Interviewer: The target is a DUF488 domain-containing protein from unclassified Caudoviricetes.

Target sequence: MQLYTCQVTKPELPREIGVPFIDTSIKSGWSQLAPSWEMVMGHKNNDPYWTDERYAAVFNEMMRKSYELDPDFWEDLLTSETLCLGCWCKAGKFCHRLLLVDIIEAMCKERGIDFEYCGELK

Starting minibinder: SQRTRNDRRQIRLFERRIAVNERRIAAIQNGDAPVSPDEGAELIAIFRAQNDYLRYFIGKLRRAIA

Computed backbone of the complex, before any changes:
């Protein structure tokens, strides 16, 4: 799998390179890949509970549960040759789309699927 | 082949998303979604654009299988 990331406001970028675009945001995205409003708002508002480390730990557990609830979604997703994950955050910011890169890499490694993170499309 | 099986799984994945988006659009249009009229109109436009792009990819994958 060759995986890209992108802002949801730049859908032309994955289209120009012919890569499927997967919105991972809460309201407009694929719910299996989205964070909760609580963690997003808490982290954005600098709530001391929602450190980067805690956000990552909670999100990883949410994705583990997401797999348990809908394994066919995840297994179908992992068959992608190319894929672009999108969310609203600016490039270079802490964002769950980068946590998803790590999760998908680990899942590919477990299954013997070749994996490359090709970076953020700008 | 494995590529053909993967392409069929990708088509299934995209068809599932199109169906979800159509249900979300219908919920907004029926007043069953907790959104303002302006937010609802924006989401419908987003879901329709997503579906158009997914249908484009489904078409490509189906031709590659054929």
């Amino acid at each position: 799998m060759q995986l890209y990331t992108c802002q949801v406001t730049k859908p032309e970028l994955p289209r120009e390179i012919g890569v499927p675009f997967i919105d991972t945001s809460i309201k407009s995205g694929w719910s299996q890949l989205a964070p909760s409003w609580e963690m997003v708002m808490g982290h954005k508002n600098n709530d001391p509970y929602w450190t980067d480390e805690r956000y990552a730990a909670v999100f990883n557990e949410m994705m583990r549960k997401s797999y348990e609830l809908d394994p066919d979604f995840w297994e179908d997703l992992l068959t992608s040759e190319t894929l672009c994950l999108g969310c609203w955050c600016k490039a270079g910011k802490f964002c769950h789309r980068l946590l998803l890169v790590d999760i998908i890499e680990a899942m590919c490694k477990e299954r013997g699927i070749d994996f490359e993170y090709c970076g953020e499309l700008k | 082949s494995q590529r053909t099986r993967n392409d069929r799984r990708q088509i299934r994945l995209f068809e599932r998303r199109i169906a979800v988006n159509e249900r979300r659009i219908a919920a907004i249009q029926n007043g069953d979604a907790p959104v303002s009229p302006d937010e609802g109109a924006e989401l419908i436009a987003i879901f329709r654009a997503q579906n158009d792009y997914l249908r484009y990819f489904i078409g490509k994958l189906r031709r590659a299988i054929a």

Designer: All structures and outcomes here are computed rather than measured, with each swap's effect inferred from a prediction of the interface.

Interviewer: The first design is Leu43→His, in the binder's second helix, where leucine rests against the target's Lys27. What happens?

Designer: It is predicted to bind worse. Histidine finds no stable partner, so losing the packing against lysine is the likely cost. The starting sequence remains the current lead.

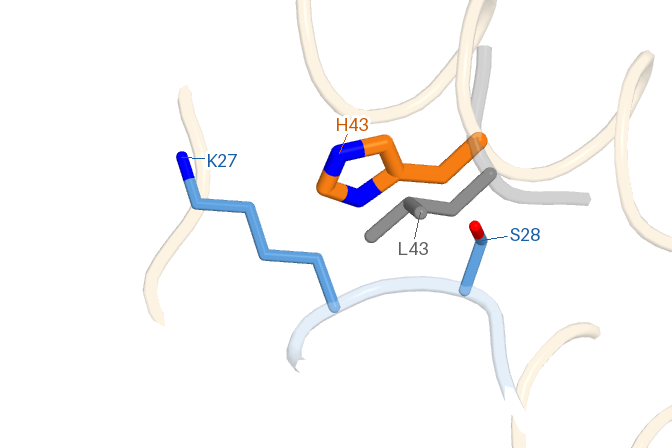
Leu43→His near the target's Lys27 and Ser28, with the old side chain gray, the new one orange and target residues blue. Each close-up shows one of several predicted models, with close polar atoms joined by dashes; the text counts only contacts that most of the models share.

Interviewer: What about Leu13→Gln/Leu43→Phe? Leu43 meets that lysine, while Leu13, in the first helix, nestles against the target's Trp30, Phe73, Asp76 and Leu77.

Designer: Predicted affinity falls sharply, and no reliable binding arrangement emerges. A polar amide probably suits that largely hydrophobic patch poorly, though either swap could contribute.

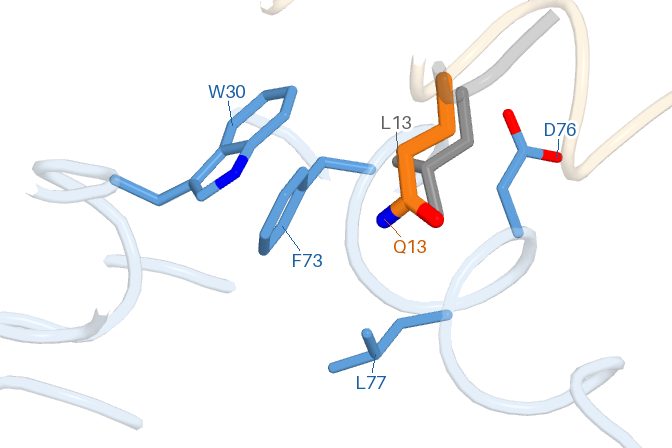
Leu13→Gln beside the target's Trp30, Phe73, Asp76 and Leu77.

Interviewer: Take Gln10→Asn/Arg16→Asn. Gln10 hydrogen-bonds to the target's Thr79, Ser80 and Asp76 backbone, and Arg16 forms a salt bridge with its Asp70.

Designer: Predicted binding hardly moves, so neither is kept. Asn10 preserves those hydrogen bonds despite being shorter. The salt bridge disappears, while the binder's Phe14 gains contact with the target's Trp30, so the bridge may be dispensable or its loss offset.

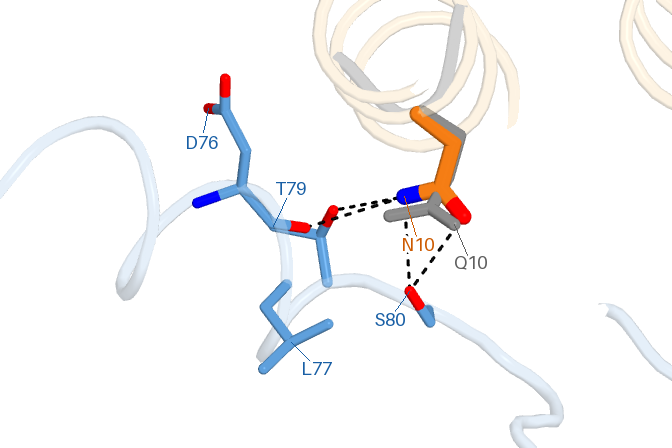
Gln10→Asn with the target's Asp76, Leu77, Thr79 and Ser80.

Interviewer: And Asp7→Tyr, in the first helix? The aspartate has no lasting contact with the target.

Designer: That is expected to help, and it becomes the current lead. Tyr7 hydrogen-bonds to the target's Glu81, which loses its salt bridge to the binder's Arg3. The binder's Gln10 also shifts its bonding toward the target's Thr79 backbone. The gain may come from the new bond or from removing a negative charge near Glu81.

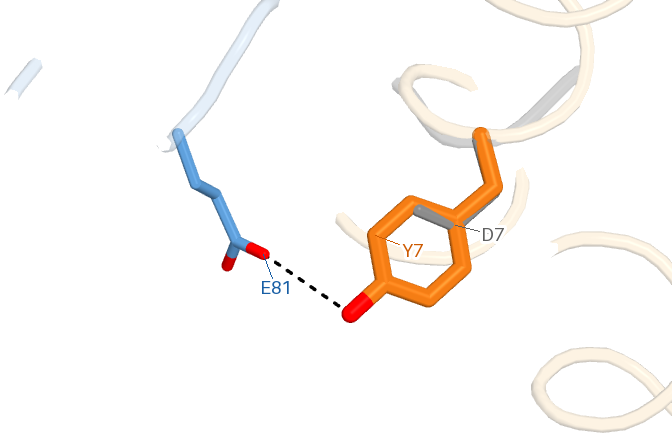
Asp7→Tyr next to the target's Glu81.

Interviewer: How does Arg9→Ala/Leu13→Ile fare? Arg9 lies against the target's Glu75, Asp76 and Thr79, with a salt bridge to Asp76, and Leu13 occupies the hydrophobic patch.

Designer: The pair is predicted to impair binding. Ile13 reaches the same residues as leucine, but Ala9 loses Glu75 and the salt bridge. Removing a positive charge from this acidic surface is a plausible cause, although isoleucine's different branching could matter too.

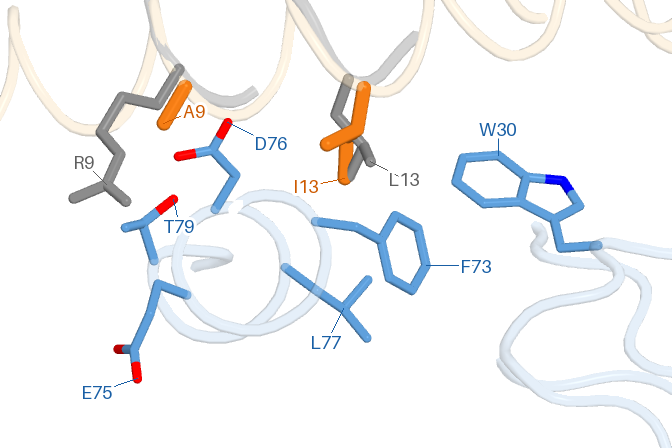
Arg9→Ala/Leu13→Ile among the target's Trp30, Phe73, Glu75, Asp76, Leu77 and Thr79.

Interviewer: Consider Tyr53→Asp/Phe57→His, in the second helix. Tyr53 touches the target's Arg15, Pro20 and Phe21 and bonds to its Val19 backbone. Phe57 covers Val19 and Pro20.

Designer: Predicted affinity rises, and both swaps join Tyr7 in the current lead. Asp53 forms a salt bridge with Arg15 and a hydrogen bond to the Phe21 backbone. His57 keeps phenylalanine's partners and adds the target's Gly18. Nearby, the binder's Tyr56 now leans on Arg15, and its Lys60 bonds to the Gly18 backbone. Polar groups seem to suit this charge and exposed backbone, but the credit belongs to the pair.

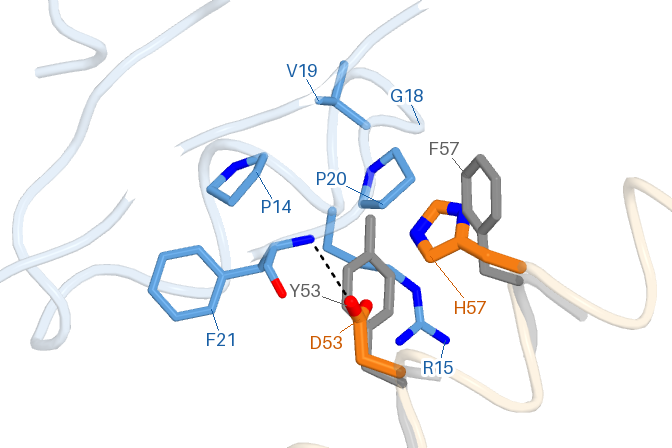
Tyr53→Asp/Phe57→His facing the target's Arg15, Gly18, Val19, Pro20 and Phe21.

Interviewer: The binder's Phe47 sits against the target's Ser28. What does Phe47→Trp do?

Designer: It is predicted to bind about as well, so phenylalanine stays. Tryptophan keeps the contact and adds a hydrogen bond to the Ser28 backbone, which may merely replace a bond to water.

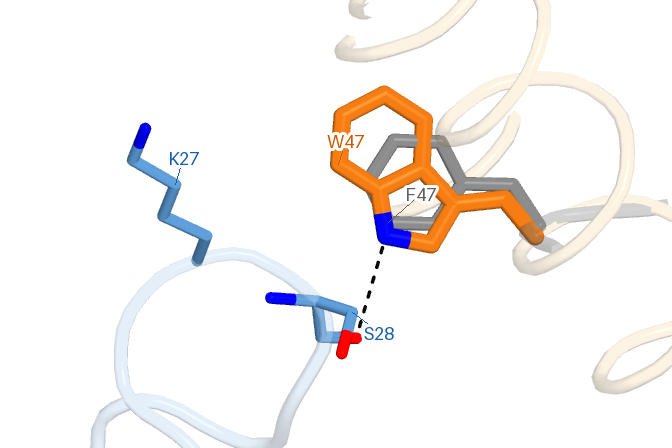
Phe47→Trp by the target's Lys27 and Ser28.

Interviewer: What of Leu13→Val, where leucine meets the target's Trp30, Phe73, Asp76 and Leu77?

Designer: Predicted affinity holds steady, and the current lead stands. The smaller valine loses Trp30 and Leu77, but the binder's Leu54 now reaches Trp30, perhaps compensating.

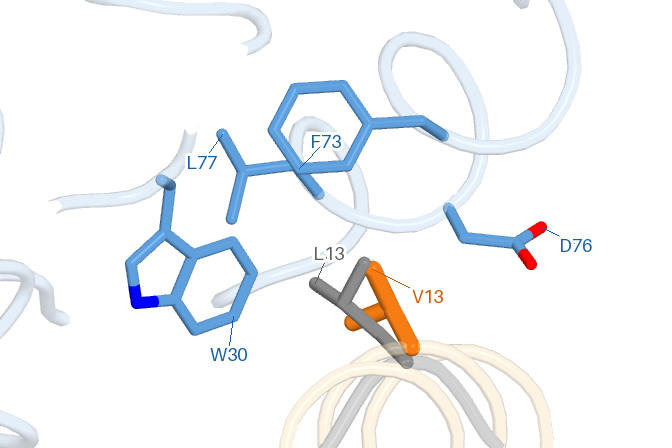
Leu13→Val with the target's Trp30, Phe73, Asp76 and Leu77.

Interviewer: And Leu13→Met, against that same patch?

Designer: It is expected neither to help nor to hurt, so leucine remains. Methionine retains all of leucine's partners, and the binder's Leu54 again meets the target's Trp30. The patch apparently accepts nonpolar side chains of different shapes.

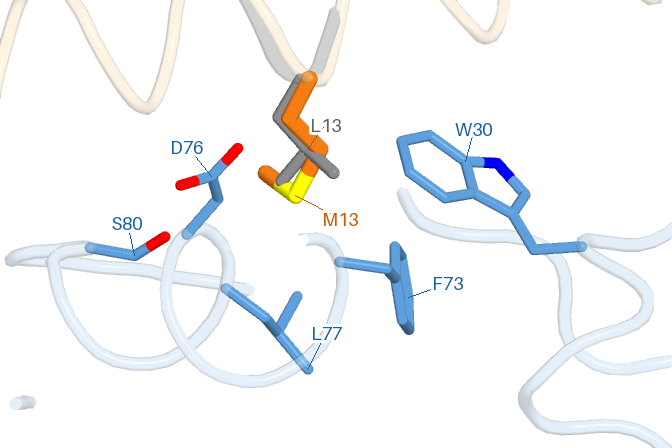
Leu13→Met amid the target's Trp30, Phe73, Asp76, Leu77 and Ser80.

Interviewer: The binder's Tyr7 rests on the target's Glu81 and hydrogen-bonds to it. What follows from Tyr7→His?

Designer: Predicted binding is much the same, and the swap is set aside. Histidine only grazes Glu81, which suggests that tyrosine's hydrogen bond is not essential.

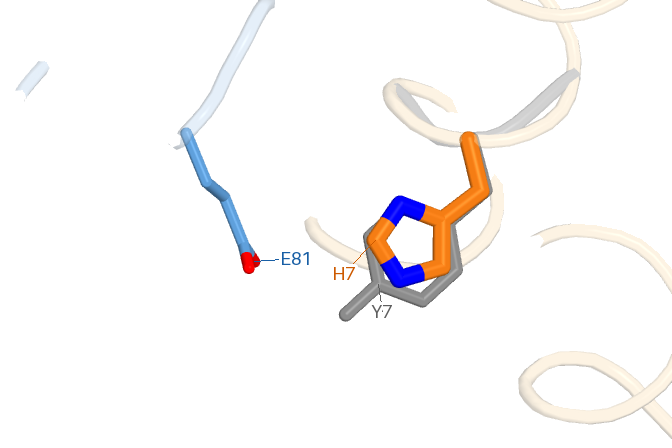
Tyr7→His near the target's Glu81.

Interviewer: Now Arg17→Gln/Tyr56→Lys. Arg17, in the first helix, bonds to the backbone of the target's Ser28 and Gly29 and touches its Trp30. Tyr56 contacts the target's Arg15.

Designer: There is no real change in predicted affinity, so neither carries forward. Gln17 keeps only Trp30, and Lys56 has no consistent partner. The binder also loses Asp53's salt bridge and its contacts with the target's Gly18, while gaining packing through its own Arg9 and Leu54. The contacts don't readily explain why so much loss is tolerated.

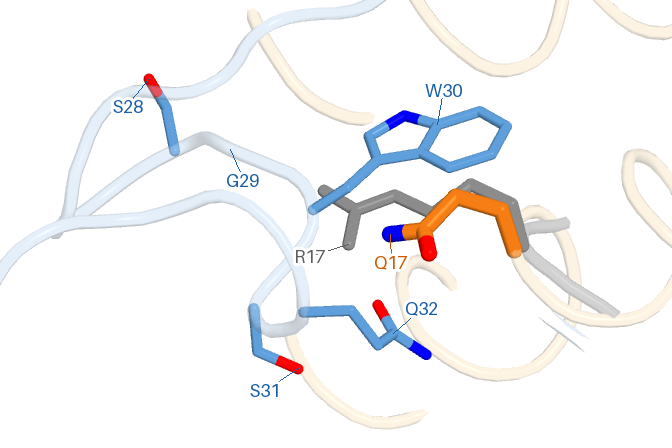
Arg17→Gln along the target's loop from Ser28 to Gln32.

Interviewer: In the binder's second helix, Gln50 hydrogen-bonds to the target's Asp23 and Ser28 backbone. How about Gln50→Lys?

Designer: That is expected to hurt. Lysine makes a salt bridge with Asp23, but the Ser28 bond goes, as does the bond from the binder's Asp53 to the target's Phe21 backbone. Glutamine can both donate and accept hydrogen bonds, which probably fits here better than lysine, a donor only.

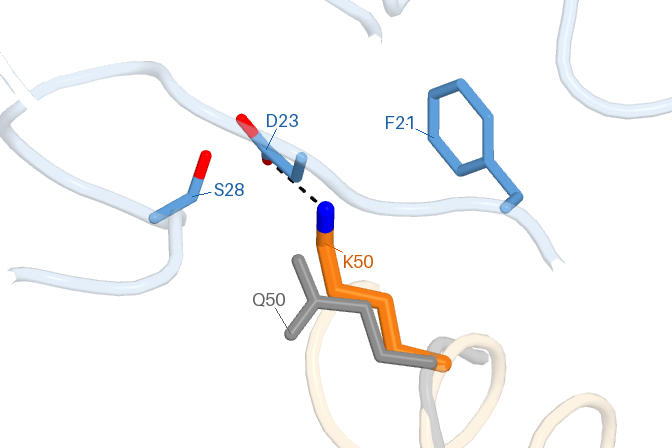
Gln50→Lys beside the target's Phe21, Asp23 and Ser28.

Interviewer: What does Tyr7→Met do, replacing the tyrosine that bonds to the target's Glu81?

Designer: Predicted affinity stays level, and tyrosine is retained. Methionine makes no persistent target contact. Since tyrosine, histidine and methionine fare alike, the earlier gain probably owes more to removing aspartate than to any particular new contact.

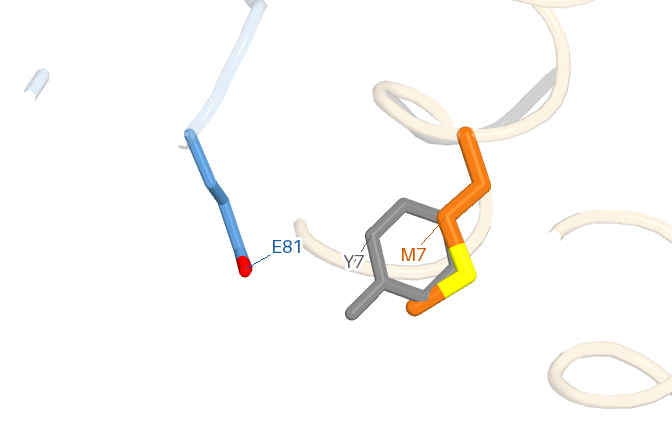
Tyr7→Met alongside the target's Glu81.

Interviewer: Next is Arg12→Ser/Phe47→Tyr. Arg12 only brushes the target's Asp76, and Phe47 lies on its Ser28.

Designer: This design is predicted to bind much like the current lead, which stays. Ser12 has no stable contact, and the binder's Arg16 switches its salt bridge from the target's Asp70 to Asp76. Tyr47 keeps Ser28 and bonds to the target's Lys27 backbone. As with tryptophan, an extra bond here seems to add little.

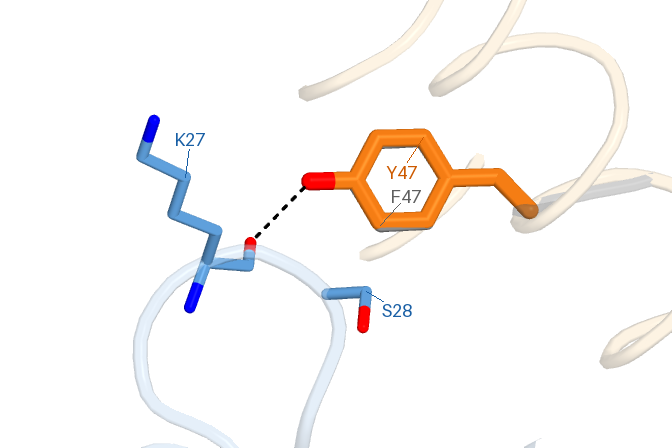
Phe47→Tyr with the target's Lys27 and Ser28.

Interviewer: And Gln10→Glu/His57→Phe? Gln10 touches the target's Thr79 and Ser80 and bonds to the Thr79 backbone. His57 spans the target's Gly18, Val19 and Pro20.

Designer: Predicted affinity falls. Phe57 keeps the same neighbors, but Glu10 retains only Ser80. The binder's Asn6, Asp53 and Lys60 also lose hydrogen bonds. Glutamate cannot donate a hydrogen bond as glutamine does, and it brings negative charge to an acidic region. That could explain the result, though losing histidine may contribute.

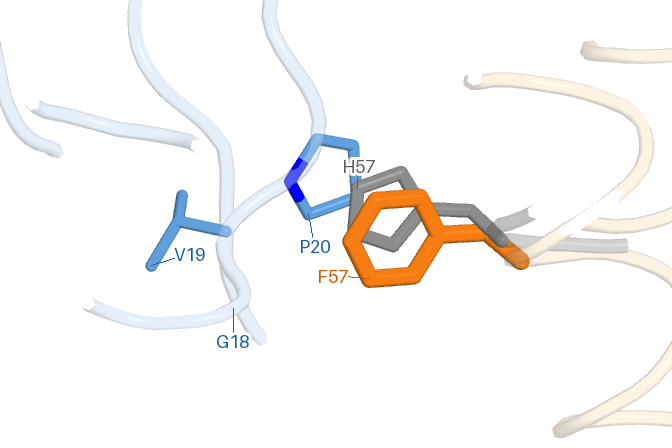
His57→Phe over the target's Gly18, Val19 and Pro20.

Interviewer: What about Pro37→Gly/Tyr56→Phe, both in the second helix? Pro37 has no regular target partner, while Tyr56 leans on the target's Arg15.

Designer: No appreciable change in binding is predicted, and neither is adopted. Gly37 likewise stays out of contact, and Phe56 still meets Arg15, suggesting the tyrosine hydroxyl is unnecessary.

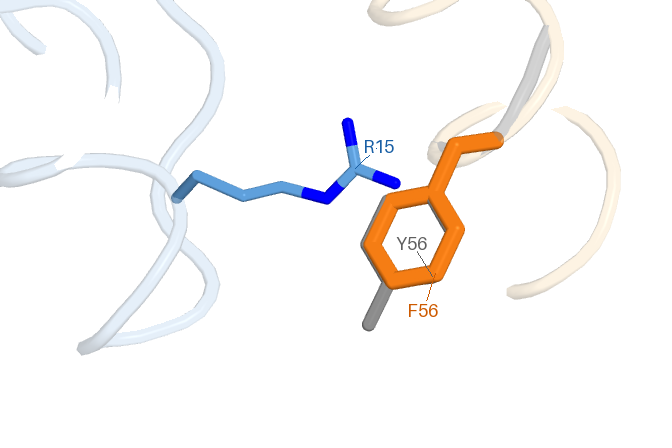
Tyr56→Phe against the target's Arg15.

Interviewer: Which design comes out best overall?

Designer: The one carrying Asp7→Tyr/Tyr53→Asp/Phe57→His. It is predicted to bind far better than the start, with a confidently modelled interface.

Final sequence: SQRTRNYRRQIRLFERRIAVNERRIAAIQNGDAPVSPDEGAELIAIFRAQNDDLRYHIGKLRRAIA

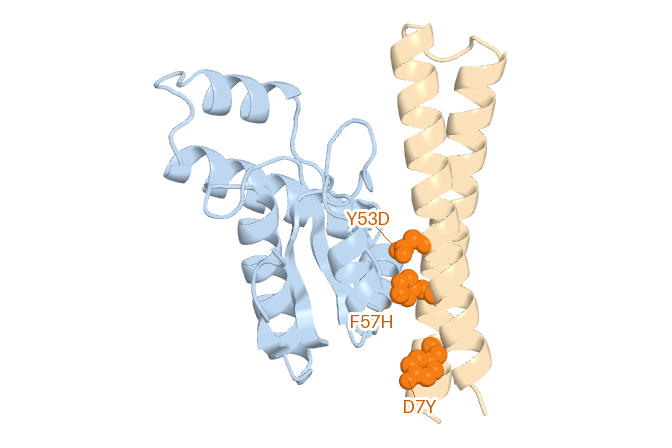
The whole final complex, with the target pale blue, the binder pale orange and the side chains that differ from the start as orange spheres.

Interviewer: So what does this target want from a binder?

Designer: On the binder's first helix, the predictions favor a nonpolar residue at position 13, facing the target's patch around Trp30 and Phe73. Leucine, methionine and valine all serve. Along the acidic stretch from the target's Glu75 to Glu81, they favor an uncharged residue at binder position 7 and, judging from paired swaps, arginine at 9 and a neutral amide at 10.

On the second helix, they favor leucine over histidine at 43 and glutamine over lysine at 50, and they accept any of the aromatics tried at 47. Aspartate at 53 with histidine at 57 suits the target's Arg15 and its Gly18 to Phe21 segment.

They argue against aspartate at 7 and, less certainly because other swaps came along, against alanine at 9, glutamate at 10 and especially glutamine at 13. An added hydrogen bond or salt bridge does not by itself raise predicted affinity, so avoid gaining one at the expense of existing bonds.